# Side-chain changes in a minibinder against an Elusimicrobiota NYN domain protein

Target, an NYN domain-containing protein: MYVTTKPTIYLIDGLNLVRSFLYEFARTEEEVTADFLDFLSEISQDEHYAMHQYEVIFDGSFRPVGPLYRGGVHISFSEEDSADQIIYERAAYLSQSGSRVIAVTDDRQLQQALKELGVKTFFCRKFYNSLKTFEK

Starting design, a 77-residue minibinder: QESLEEIAESFSDSKYKFLLFAIISLYKDIKNLRSYASKLKKSSSDEEEKKIIRIIRQIIYFIYYQTDKIHYLKEKL

Here is the predicted structure of the unmutated complex.
């Protein structure tokens, strides 16, 4: 799949994405998280993807998931807020300011709220599959 | 006549292109911060103030994010 050259900011529900793969891989949440973040970090440094920003938001308090800042990948925690609330607020700001933004979530209620803002959403598997076309 | 985005797209070297896009994004965030500060001054209720403050928190987050991205891309030159 061809990735657009327009800079895109992906707002990713980290737990939602990681948990969508736990059954398939028969691995712990920590292992899947580490593998995904390593994969995304590699992708974000490739010239075909380097224009993009990948914001991974994890629900809850800080916990070790590896480096929090590397290239085009940033990891944050929602702390006292839900990850959904943070994603919605960031999407609203980015969209209003003219940025190309895509939210990555399987939460149907969040998807509907984002659609009302005019913000495109991907299901977590669709997003992941789009990145795997980079794999060699 | 020519937007900053159009100028950035004209660079063939992707390092300069991405750096310029990050700088443009930072500029937009700073402009938006000023705009929302003005809206906060004009707000008519505590509820409206709280909503504006939450938006300002996100703008500040993205200012830091773009600054980090600029430093990262600068080191690749």

The binder meets the target mainly through its second and third helices. They cover a helical patch bearing target E89, R90 and Y93, strands bearing Q53, E55 and H74, and nearby loops. All structures and effects here are model predictions, plausible but not checked by experiment. Each step makes several changes to the binder and is compared with the working design, the best so far.

## Step 1: F to Y at position 18, I to L at position 59

Predicted binding is much weaker, and the complex cannot be modelled reliably. In the starting design, F18 on helix 2 rests against target A50 and M51, and I59 on helix 3 against target Y93. The added hydroxyl or the shifted branch point could disturb these fits.

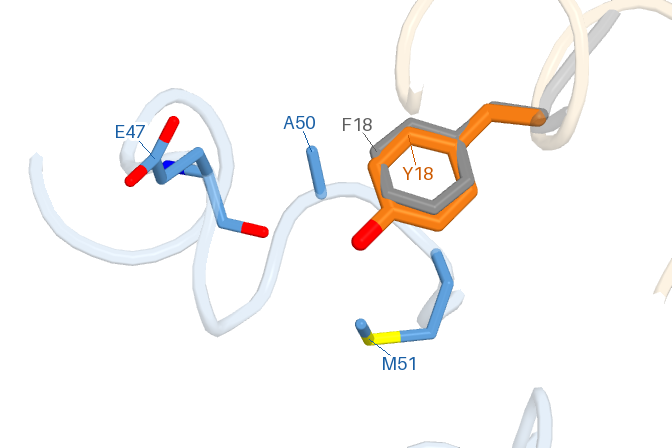
F to Y at position 18, overlaid on the earlier pose near target E47, A50 and M51, with the old side chain gray, the new one orange and target residues blue. Throughout, dashed lines are the polar contacts of just the one model drawn; the text goes by what most predictions agree on, which may be fewer bonds.

## Step 2: Y to W at position 65, Q to T at position 66

The variant ranks about level with the working design. On helix 3, W65 keeps the contacts with target Q53 and H74 and adds Y54 and E55, while the shorter T66 loses the hydrogen bond to target Q53. Gain and loss may cancel.

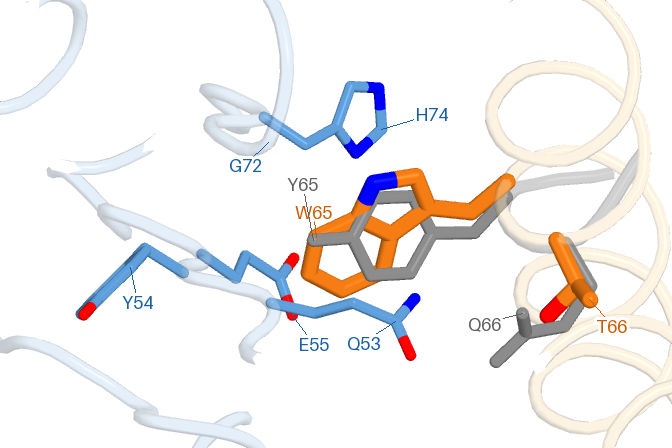
Y to W at position 65 and Q to T at position 66, with target Q53, Y54, E55 and H74.

## Step 3: R to L at position 54, Q to F at position 58

This pair is expected to reduce affinity, and its pose is uncertain. On helix 3, R54 normally forms salt bridges with target D81 and E89, and Q58 hydrogen-bonds to target R90. Nonpolar replacements can supply neither interaction.

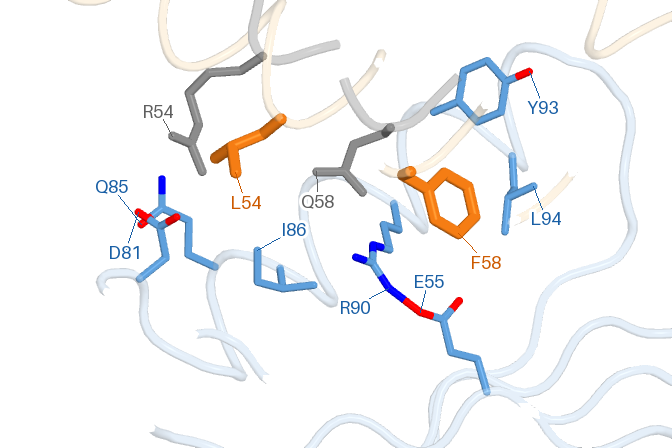
R to L at position 54 and Q to F at position 58, near target D81 and R90.

## Step 4: F to A at position 18, Y to N at position 72

Predicted affinity is essentially unchanged. A18 still touches target A50 but not M51. N72, late in helix 3, gives up the contact with target G71. Both rings appear dispensable, although new hydrogen bonds from binder K69 and K76 may compensate.

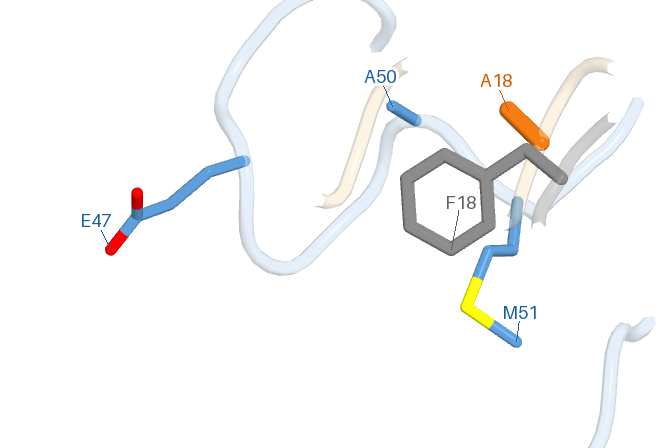
F to A at position 18, with target E47, A50 and M51.

## Step 5: F to Y at position 18, F to W at position 21, Y to F at position 72

The ranking holds steady. Y18 adds a hydrogen bond to the target E47 backbone, W21 extends from target P7 to K6, and F72 stays on target G71. Binder K28 approaches the like-charged target K6, possibly offsetting any gain. Tolerance of Y18 here points toward L59 as the problem in step 1.

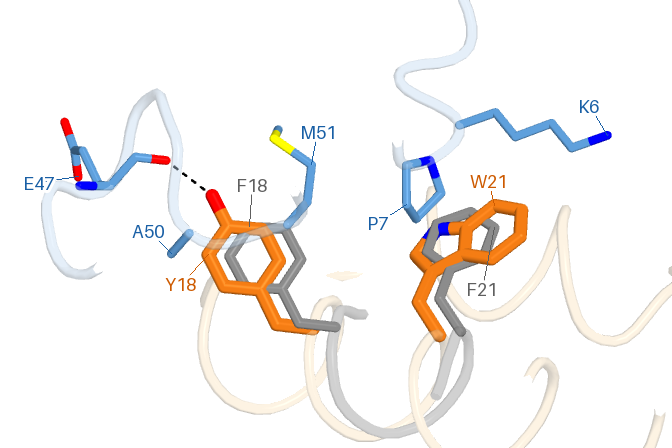
F to Y at position 18 and F to W at position 21, with target K6, P7, E47, A50 and M51.

## Step 6: E to G at position 9, R to N at position 54, K to G at position 69

The result is a far poorer predicted binder with no dependable pose. Neutral N54 cannot replace the salt bridges, and G69 removes a side chain that lay against target Q53. E9 only grazed target T5, but glycines may destabilize helices 1 and 3.

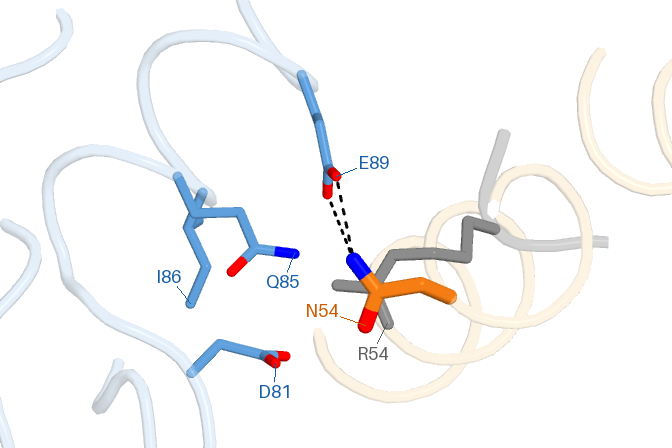
R to N at position 54, near target D81 and E89.

## Step 7: F to W at position 21, D to H at position 29, I to V at position 59

Predicted binding is stronger, and this variant becomes the working design. H29 on helix 2 hydrogen-bonds to and packs against target Y93, as D29 did. V59 also keeps touching that ring, and binder Y36 now joins them, while W21 has no lasting target contact. A snugger fit around Y93 is plausible, but no single change can be credited.

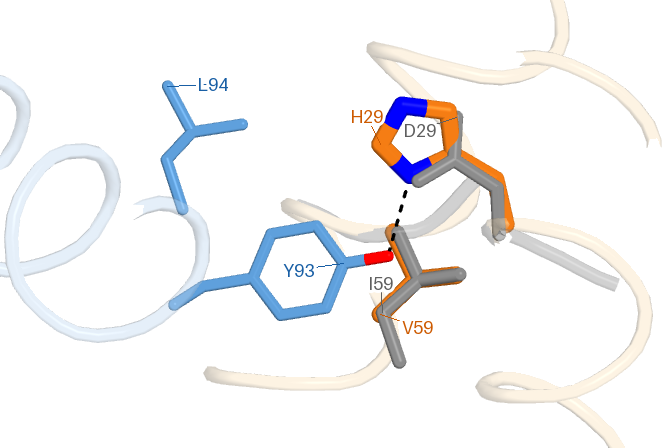
D to H at position 29 and I to V at position 59, with target Y93 and L94.

## Step 8: F to W at position 18, V to L at position 59, Y to M at position 72

The variant ranks far lower and has no reliable placement. W18 adds bulk by target A50 and M51, and M72 removes a ring from target R70 and G71. L59 again accompanies a large drop, suggesting that the spot beside target Y93 suits β-branched side chains, though leucine is never tested alone.

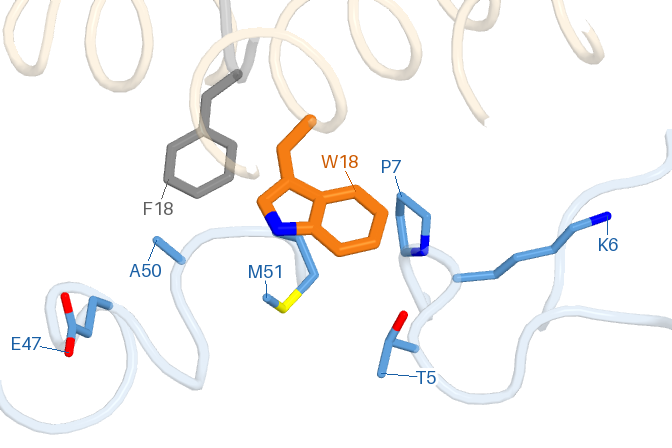
F to W at position 18, near target P7, A50 and M51.

## Step 9: N to S at position 32, Y to R at position 65, Y to G at position 72

These changes leave predicted affinity about the same. S32 on helix 2 keeps the hydrogen bond to target Y93 but not the one to S97. R65 trades contact with target Q53 for a salt bridge with E55, and G72 loses its hold on the target loop. The working design is retained.

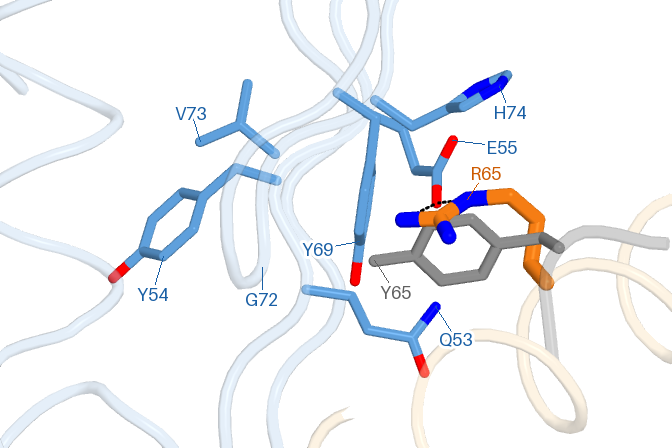
Y to R at position 65, with target Q53, E55 and H74.

## Step 10: R to D at position 54, Q to D at position 58

Predicted affinity is much lower, and the model finds no convincing pose. Two carboxylates now occupy positions that faced target D81 and E89, so repulsion probably compounds the loss of the salt bridges.

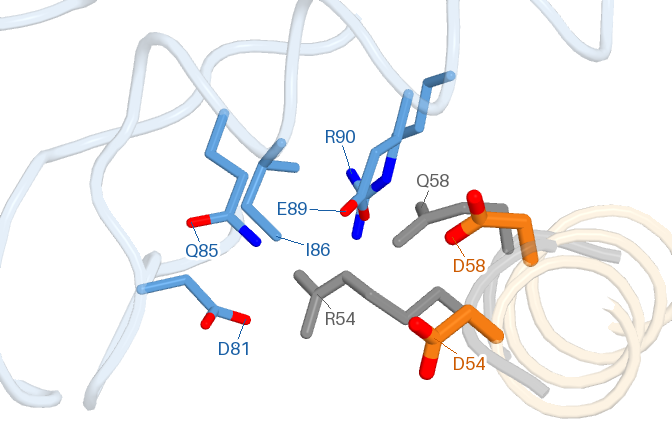
R to D at position 54 and Q to D at position 58, near target D81, E89 and R90.

## Step 11: N to T at position 32, Q to S at position 66

This is a much poorer predicted binder. T32 still touches target Y93 but loses the hydrogen bonds to Y93 and S97, and S66 no longer reaches target Q53. Steps 2 and 9 tolerated losing the Q53 and S97 bonds separately, so the Y93 bond, or the combined loss, may be responsible.

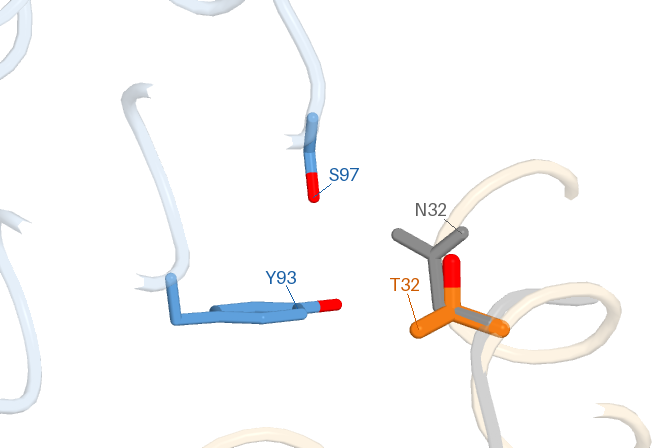
N to T at position 32, with target Y93 and S97.

## Step 12: H to L at position 29, Q to T at position 66

Affinity is expected to fall sharply, and the pose becomes uncertain. L29 cannot hydrogen-bond to target Y93 as histidine and aspartate do. T66 was tolerated in step 2, making position 29 the likelier cause, although W65 may have masked a cost there.

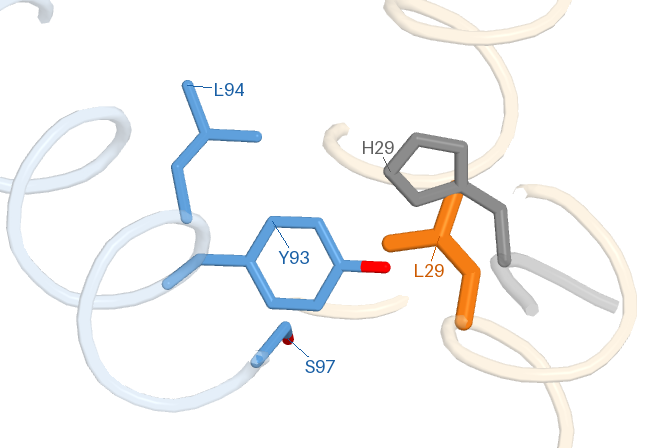
H to L at position 29, overlaid on the earlier pose near target Y93, L94 and S97.

## Step 13: V to I at position 59, Y to Q at position 65

Predicted binding hardly moves, so V59 and Y65 stay. I59 rests on target Y93 as valine does. Q65 gives up packing against target Q53 and E55 but hydrogen-bonds to H74, further evidence that this position accepts varied chemistry.

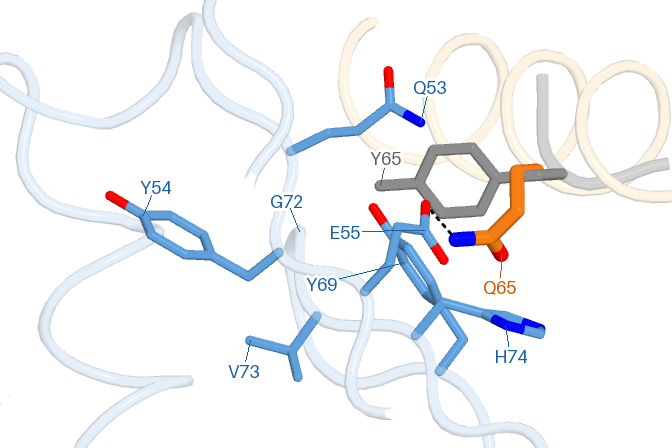
Y to Q at position 65, with target Q53, E55 and H74.

## Step 14: E to F at position 9, Y to W at position 36, Y to F at position 72

The variant ranks alongside the working design and is not kept. F9 gains contact with target P7, W36 leaves target Y93 and only brushes Q96, and F72 swaps target R70 for Q45 while keeping G71. These exchanges bring no evident net benefit.

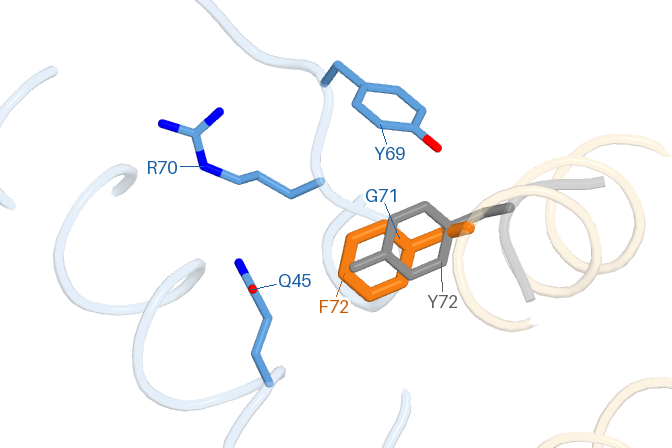
Y to F at position 72, with target Q45, R70 and G71.

## Step 15: D to N at position 68, K to H at position 69

The pair is expected to enhance affinity and is carried forward. On helix 3, D68 had no stable contact, whereas N68 lies against target Y69. Binder K69 only skimmed target M51 to Q53, whereas H69 packs against and hydrogen-bonds to Q53. Largely neutral side chains may settle here more easily than charged ones.

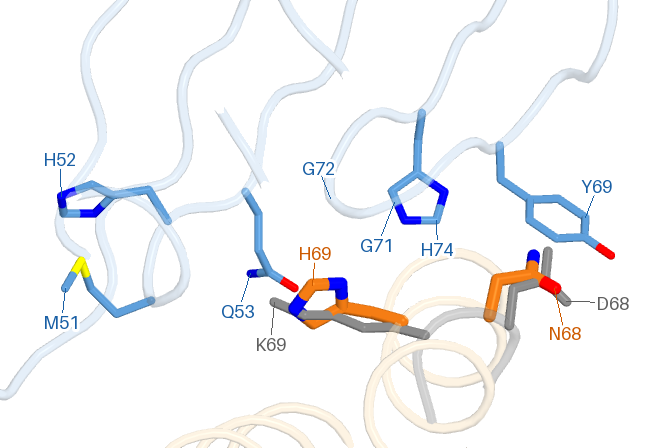
D to N at position 68 and K to H at position 69, with target Q53, Y69 and H74.

## Step 16: R to N at position 57, Y to Q at position 61

Predicted binding is far weaker. Position 57 has no steady target contact before or after. Y61 on helix 3 spanned target E55, S76 and R90 and hydrogen-bonded to E55. Q61 offers only a bond to R90, and binder Q58 loses its own bond to that residue. Removal of the ring is the likelier cause.

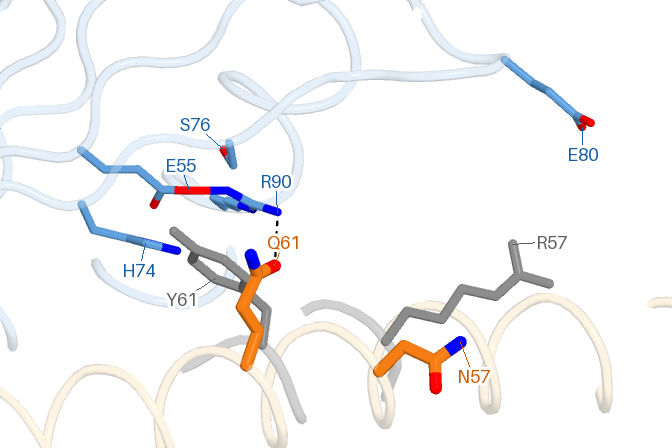
R to N at position 57 and Y to Q at position 61, with target E55, S76 and R90.

## Step 17: Y to F at position 65, H to F at position 69, Y to F at position 72

The variant ranks higher and becomes the working design. F65 loses a hydrogen bond to the target Y54 backbone but packs against target I9, Q53, Y54 and H74. F69 gives up its bond to target Q53 and lies across Q53 and G72, while F72 covers target Q45 and G71. Nonpolar packing may outweigh the lost bonds. F72 brought no evident gain in steps 5 and 14, which suggests positions 65 and 69, or the combination, matter more.

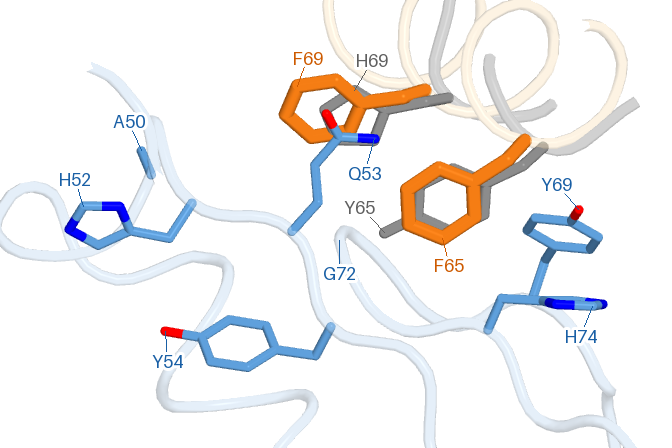
Y to F at position 65 and H to F at position 69, with target Q53, Y54, G72 and H74.

## What the target wants from a binder

The best design overall combines steps 7, 15 and 17, carrying W21, H29, V59, F65, N68, F69 and F72. It ranks far above the start, and its interface is modelled with confidence.

Final design: QESLEEIAESFSDSKYKFLLWAIISLYKHIKNLRSYASKLKKSSSDEEEKKIIRIIRQVIYFIYFQTNFIHFLKEKL

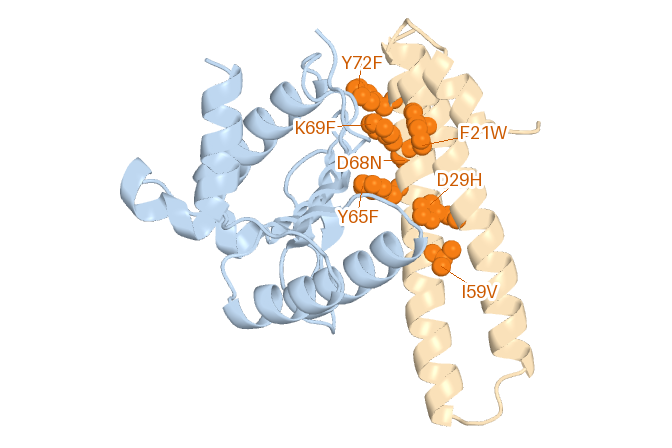
The final complex, with the target pale blue, the binder pale orange and side chains that differ from the start as orange spheres.

At the target's acidic D81 and E89, the predictions favor binder R54, with Q58 bonding to target E89 and R90. Around target Y93, they favor hydrogen-bonding side chains at binder positions 29 (H or D) and 32 (N or S), and V or I at 59. The binder's Y61 ring bridges target E55 and R90. F62, never varied, covers target R90, Y93 and L94.

Over the target strands and loops near Q53 and H74, the favored combination is binder F65, N68, F69 and F72, with Q66 bonding to Q53. Binder positions 18, 65 and 72 nevertheless tolerate quite different side chains.

The predictions argue against replacing binder R54 or Y61, placing acids at 54 and 58, using leucine at 29 or 59, pairing T32 with S66, and putting glycine at 9 and 69. Each warning is an inference from changes made in combination.